# Editing a minibinder against a Catonella arginase family protein

The binder covered a surface built mostly from loops, with a mix of aromatic and charged side chains, on an arginase family protein from Catonella. None of these binders was made or assayed; their structures and binding effects were all computed.

Target sequence, possibly a single domain: MLYLHNFTEVYEKQDFYKNFDYKIFENKKLSGVRGYMDEESGKYLLDEIKNTGELSALHFLDSGNYHHLSRLYIDLIKHPFNLVVYDNHTDMQFSAFGNILSCGSWIADIYENCENVRNIIIIGANEKYIKDCEFKNNDKIIFACSIFDVNMAENNLPIYISVDKDVLSKEEFVSDWDQGKMSLATLTEELHYLAGHYNIIGADVCGEPFIGDDYNIGLSNNINKELANIFVDILYEI

Starting binder, 82 residues: SEIEELEEEIEELQEEAIEILEEMLEEGIINEQQFKYAKEMVEYHAERPASNSVAYLEYKIEILQEHFDLFKKVLEEERRKR

This is the structural model for those sequences.
Amino acid sequence: MLYLHNFTEVYEKQDFYKNFDYKIFENKKLSGVRGYMDEESGKYLLDEIKNTGELSALHFLDSGNYHHLSRLYIDLIKHPFNLVVYDNHTDMQFSAFGNILSCGSWIADIYENCENVRNIIIIGANEKYIKDCEFKNNDKIIFACSIFDVNMAENNLPIYISVDKDVLSKEEFVSDWDQGKMSLATLTEELHYLAGHYNIIGADVCGEPFIGDDYNIGLSNNINKELANIFVDILYEI
Amino acid sequence: SEIEELEEEIEELQEEAIEILEEMLEEGIINEQQFKYAKEMVEYHAERPASNSVAYLEYKIEILQEHFDLFKKVLEEERRKR
Repeated sequence: MLYLHNFTEVYEKQDFYKNFDYKIFENKKLSGVRGYMDEESGKYLLDEIKNTGELSALHFLDSGNYHHLSRLYIDLIKHPFNLVVYDNHTDMQFSAFGNILSCGSWIADIYENCENVRNIIIIGANEKYIKDCEFKNNDKIIFACSIFDVNMAENNLPIYISVDKDVLSKEEFVSDWDQGKMSLATLTEELHYLAGHYNIIGADVCGEPFIGDDYNIGLSNNINKELANIFVDILYEI
Repeated sequence: SEIEELEEEIEELQEEAIEILEEMLEEGIINEQQFKYAKEMVEYHAERPASNSVAYLEYKIEILQEHFDLFKKVLEEERRKR
């Protein structure tokens, strides 16, 4: 099952999901969610996910402005696990205003508030953002260029995977945010590796282009199709 | 021109959003690190260089207006608690 959070209408310009079982959350009129998520909007989205969503699925979260929705899905996991994030950014900033979550702070919020998350692995983040990160000296948080550089020797825990497509180079497509250097071939190789070696609780994908960028939305459609093919059969437990 | 007018609106929204963040910092509603991040995000959205099309400039304005409104809401709520 694919779940699509349609905030910008970007998925209406795509068709990757039509050959799979899917559901769409129509959230384009929801305020208070772009870049920051206020308490009221967060509660509404969490209730929507609990009532009609599914944790063991692939979730599409629209642009990187909505990456913090991963925090809502992670709240549904009631057992120990590790978080694996592909992102050009660390998302470990001090950005919350009281009870307000942001797309740049959601992992910091997890670090402080989610006991079930035992390790946080961030792959592909730009070194300029790692240098500015307040948490870089923490043994719970691992920054790496590749999953193959990560020593997970103590790690039999299941994983949740969150992919921001801005981890990919601009040669793959142009995202709404500044981008990393990873090729699509490398990303898919690493996701296949993770799927073959770990129990995958669920996954999500963000990093859609600007809604007016039809060319790159078409490229994003092809990328989303490849990611959907990787995850769909894996996430259905038999 | 329409582009110049939209670029001026972006600059005005950027300045107003940063002023609200400065008030929040001065009143102790946010700390230095929260201020730094929020200011950098306002600047990032104002300076996004992907296109100078009218549609893209309107997109930038929409984001900046939403964040200004959020910051103002937070400031007003915290003042009422005091």

The binder's Leu21, Met24, Ile30 and Phe71 gathered around target Phe97. Its second helix ran from target Phe94 to Trp177, and its third lay across target Phe210, Asp176, Arg34 and Tyr36. Each variant was compared with the baseline, the best design up to that point.

Variant 1. Ala38Met/Tyr59Leu/Glu66Arg sent computed binding sharply down. On helix 3, Tyr59 had hydrogen-bonded to target Asn65 and Asp176, and Glu66 had formed a salt bridge with target Arg34. Leucine lacks the hydroxyl, arginine reverses the charge, and methionine added bulk where Ala38 had grazed target Tyr36 and Phe97. Any of these could have hurt, but the variant could not be placed reliably on the target.

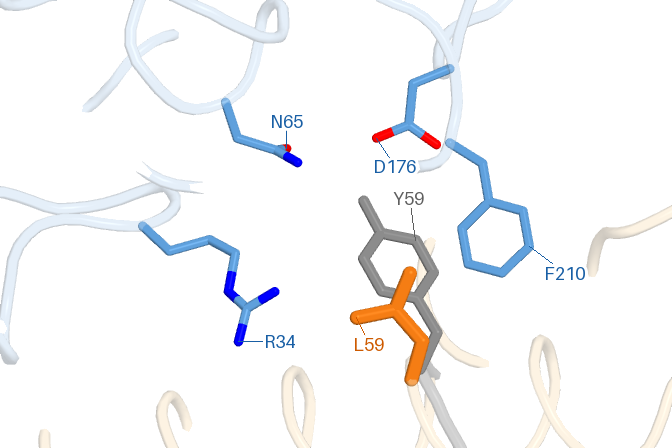
Tyr59Leu is overlaid on the earlier design's pose, with the old side chain gray, the new one orange, and target Arg34, Asn65, Asp176 and Phe210 blue. Only one of the repeated predictions is pictured each time, with dashes for its possible hydrogen bonds; the text follows the consensus of the predictions, so the two can differ.

Variant 2. Tyr56Val/Glu66Arg/Leu70Met was strongly disfavored by the calculation, and no dependable complex emerged. Tyr56 had rested against target Phe210, and Leu70 against target Tyr36 and Ile100. Repulsion between binder Arg66 and target Arg34 was again plausible, though inseparable from these hydrophobic changes.

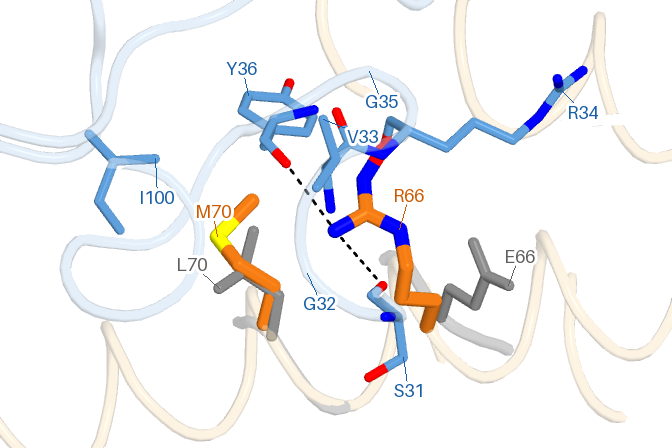
Glu66Arg and Leu70Met are shown with target Arg34, Tyr36 and Ile100.

Variant 3. Leu21Arg/Tyr37Gln/Lys73His was predicted to bind worse. Arg21, on helix 1, lost leucine's hydrophobic contact with target Phe97. Gln37, on helix 2, exchanged tyrosine's hydrogen bonds to target Ser102 and Gly104 for one to the target's Phe94 backbone. Lys73 had hardly reached the target, making it a less likely cause.

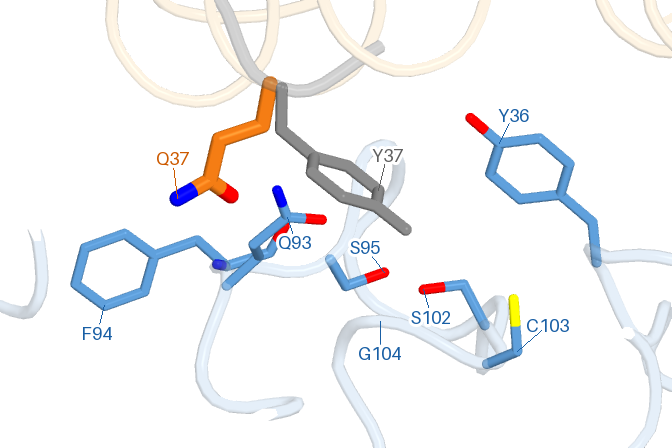
Tyr37Gln appears among target Gln93, Phe94, Ser102 and Gly104.

Variant 4. With Tyr44Ile/Tyr59Leu, computed binding fell steeply. Ile44 still touched target Trp177 but lost tyrosine's hydrogen bonds to target Asp178, while Leu59 only brushed the surface. Binder Arg48 also lost its salt bridge to target Asp176. Two nonpolar replacements probably left this acidic loop short of polar partners.

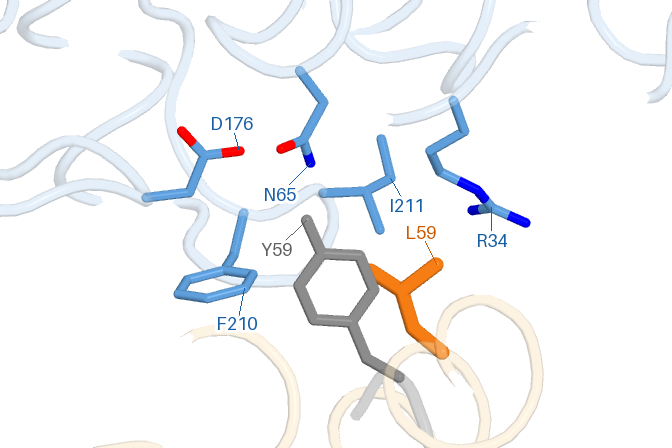
Tyr59Leu is drawn with target Asn65, Asp176, Phe210 and Ile211.

Variant 5. The calculation's verdict on Tyr59Ser/Glu62Leu/His67Phe was unfavorable. The short serine no longer reached target Asn65, Asp176 or Phe210. Leu62 stayed against target Arg34 without the salt bridge, and Phe67 stayed against target Tyr36 without histidine's hydrogen bond to the Arg34 backbone. Nonpolar contact apparently did not make up for the lost bonds.

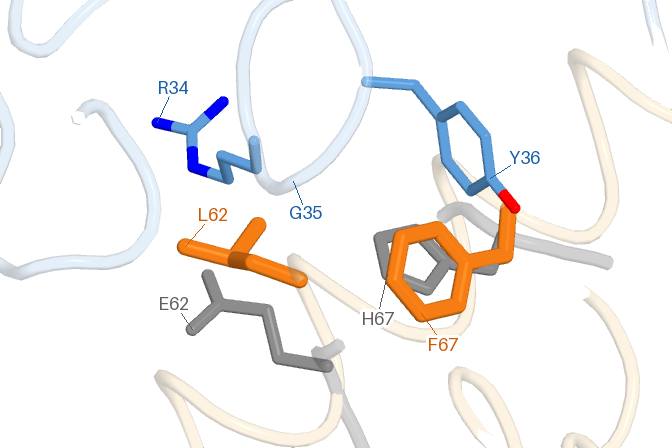
His67Phe and Glu62Leu are shown beside target Arg34, Gly35 and Tyr36.

Variant 6. His45Pro/Glu66Arg was predicted to bind far worse, and its placement was uncertain. His45 had leaned on target Trp177, and proline, lacking a backbone amide hydrogen, may have distorted helix 2. Glu66Arg again removed an acidic partner of target Arg34.

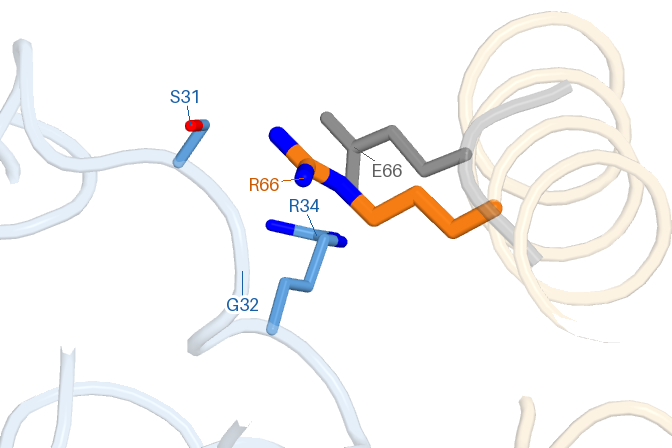
Glu66Arg appears with target Ser31, Gly32 and Arg34.

Variant 7. Tyr44Ala/Ala55Arg/Glu62Asp lowered computed binding. Asp62 preserved the salt bridge to target Arg34, and Arg55 lay against target Phe210. Ala44 still met target Trp177 but gave up the hydrogen bonds to target Asp178, perhaps the costliest change.

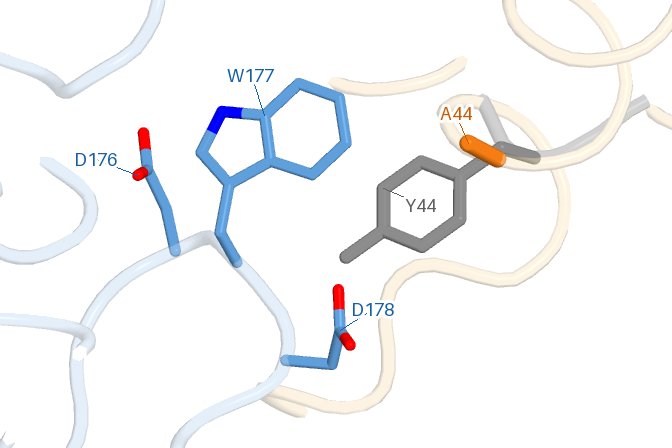
Tyr44Ala is drawn beside target Asp176, Trp177 and Asp178.

Variant 8. Met41Tyr/His67Tyr/Phe71Ile left computed binding about level, so the starting design remained the baseline. Tyr41 kept contact with target Trp177 and added Gly35, while positions 67 and 71 both left target Tyr36 and touched Phe97. Binder Lys36 gained a salt bridge to target Asp132, but binder Tyr37 lost its original hydrogen bonds. Gains and losses may have cancelled.

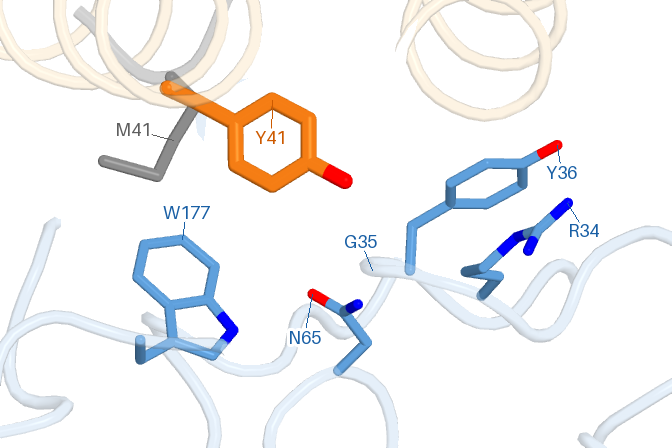
Met41Tyr is shown with target Gly35, Tyr36 and Trp177.

Variant 9. Leu21Lys/Ala55Val/Phe71Val was heavily disfavored by the calculation. Leu21 and Phe71 had both covered target Phe97, whereas Ala55 had only skimmed target Phe210. Adding a charge and removing a ring probably weakened the Phe97 cluster, although there was no trustworthy complex to inspect.

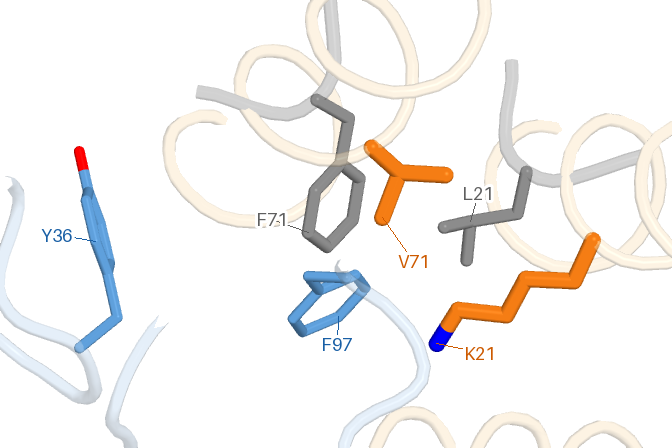
Phe71Val and Leu21Lys appear with target Tyr36 and Phe97.

Variant 10. For Tyr59Arg/Ile63Val, computed binding went far down, with no reliable bound arrangement. Arginine might seem suited to target Asp176, but it removed the ring that had lain on target Phe210 and put positive charge near target Arg34. Valine also shortened a side chain that had touched Arg34.

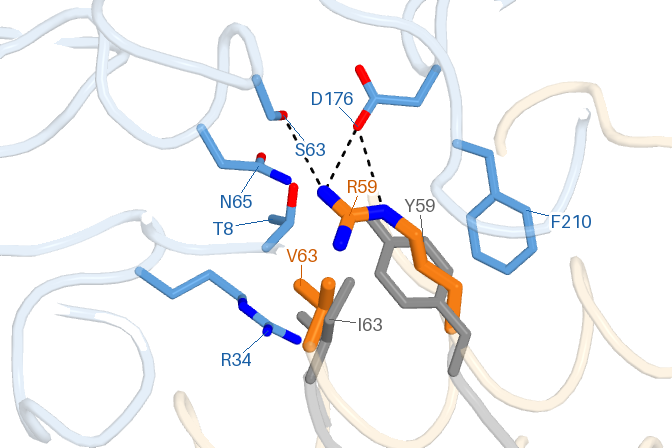
Tyr59Arg and Ile63Val are drawn with target Arg34, Asn65, Asp176 and Phe210.

Variant 11. Tyr44Gln/Arg48Tyr/Asp69Ala was predicted to bind better and became the baseline. Gln44 stayed against target Trp177 and, unlike isoleucine or alanine, offered a replacement hydrogen bond, to target Tyr129. In the binder's loop, Tyr48 traded arginine's salt bridge with target Asp176 for contact with target Trp177 and Asp178. Position 69 made no lasting contact either way, and binder Lys36 gained a salt bridge to target Asp132. No single edit could be credited.

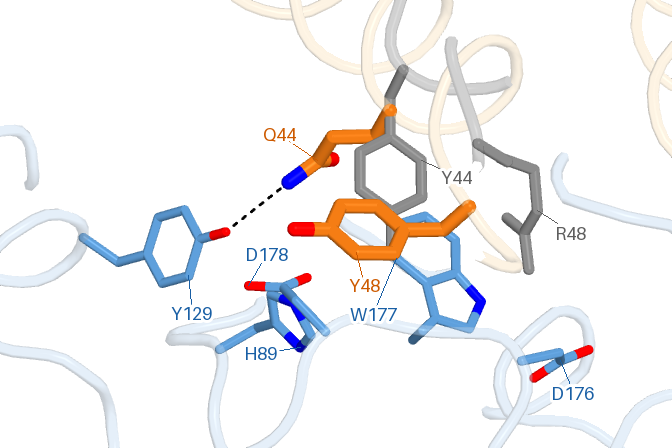
Tyr44Gln and Arg48Tyr are shown with target Tyr129, Asp176, Trp177 and Asp178.

Variant 12. Met41Ile/Val74Phe brought a large drop in computed binding. Met41 had reached target Gly35, Tyr36 and Ser102, whereas the shorter, branched isoleucine made only glancing contact. Phe74 touched target Phe97 as valine had. Lost reach at position 41 seemed the likelier cause, though the bulkier Phe74 could have contributed.

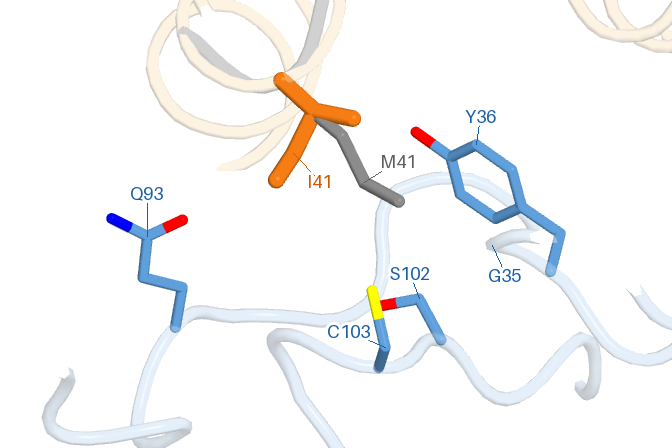
Met41Ile appears among target Gly35, Tyr36, Gln93 and Ser102.

Variant 13. Gln33Lys/Pro49Tyr made little difference to predicted binding and was not kept. Lys33 turned a hydrogen bond with target Glu134 into a salt bridge. Tyr49 settled on target Trp177 and Asp178, but binder Tyr48 lost those same contacts, suggesting that one ring merely took over from another.

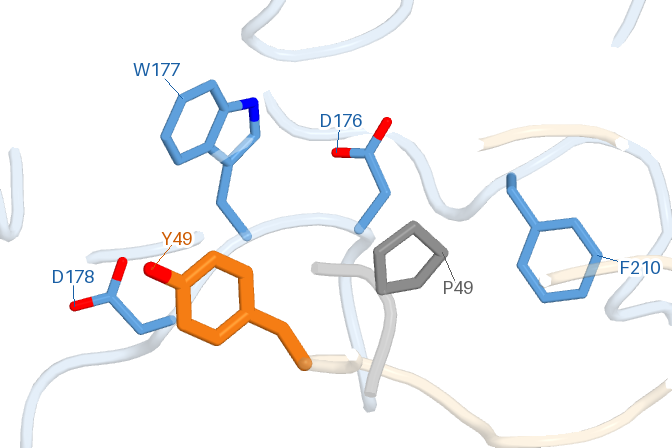
Pro49Tyr is drawn with target Asp176, Trp177, Asp178 and Phe210.

Variant 14. Tyr37Ser/His45Gln/Glu58Arg was favored by the calculation, and all three edits were carried forward. The small Ser37 kept tyrosine's contact with target Gln93 and hydrogen-bonded to the target's Phe94 backbone. Gln45 remained on target Trp177 and added a hydrogen bond to target Asn65, while position 58 had no stable contact before or after. The new bonds plausibly helped, although Gln37 had also bonded to that backbone in the disfavored variant 3.

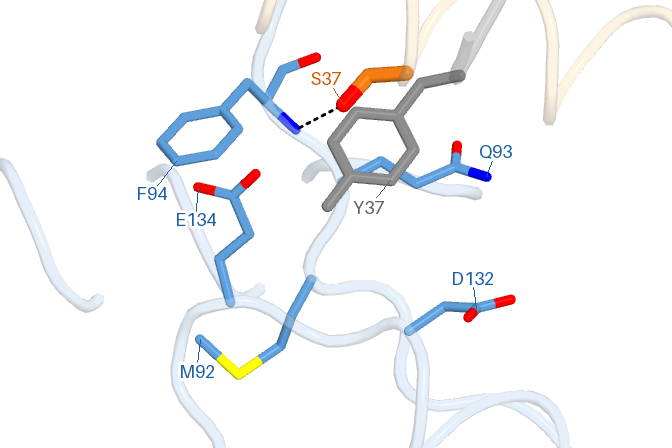
Tyr37Ser is shown with target Gln93, Phe94, Asp132 and Glu134.

Variant 15. With Glu40Asp/Val74Ile, computed binding went up, giving a new baseline. Asp40 still sat near the like charge of target Asp132, and the larger Ile74 still touched target Phe97, so their own contacts did not explain the gain. It may have come indirectly: binder Lys36 recovered its salt bridge to Asp132, lost in variant 14, and binder Ala38 closed onto Phe97.

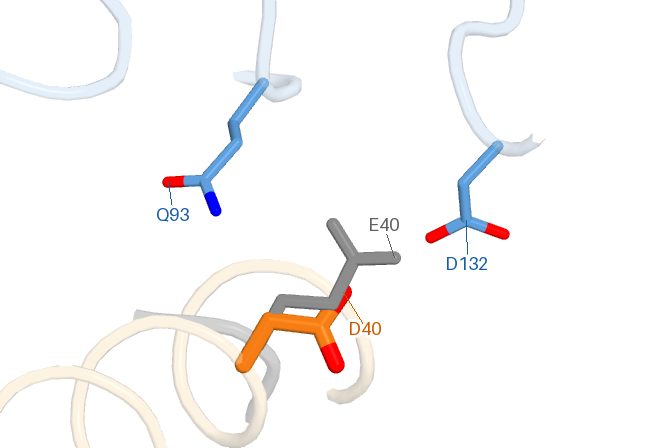
Glu40Asp appears beside target Gln93 and Asp132.

Variant 15 was the best design overall, combining the edits of variants 11, 14 and 15, and it was predicted to bind far better than the start, with a confidently modelled interface.

Final sequence: SEIEELEEEIEELQEEAIEILEEMLEEGIINEQQFKSAKDMVEQQAEYPASNSVAYLRYKIEILQEHFALFKKILEEERRKR

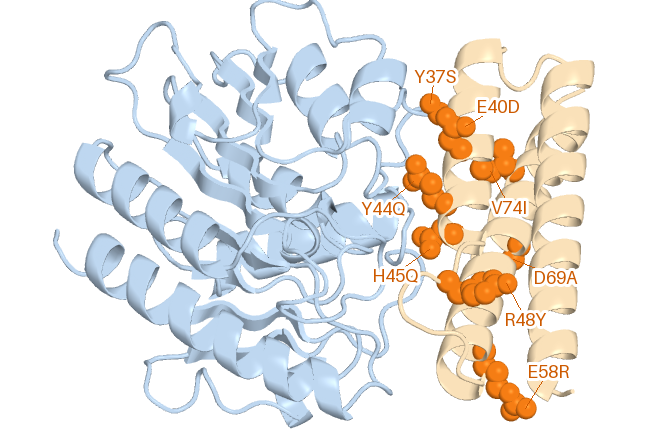
The final complex is shown with the target pale blue, the binder pale orange and the side chains that differ from the start as orange spheres.

The predictions favored hydrophobic cover for target Phe97 and Tyr36, supplied by binder Leu21, Met24, Ile30, Leu70, Phe71 and Ile74, along with a long side chain at position 41. They favored acids at binder positions 62 and 66 opposite target Arg34, and tyrosine at 59, whose hydroxyl and ring suited target Asp176 and Phe210. Helix 2 had room for change, faring well with serine at 37 and with glutamines at 44 and 45 against target Trp177.

Disfavored designs replaced binder Tyr59, or carried arginine at 66, positive charge at 21, isoleucine at 41, proline at 45 or a purely nonpolar side chain at 44. Because edits always came in groups, each of these preferences remained an inference, with the most consistent support for keeping binder Tyr59 and avoiding a charge reversal opposite target Arg34.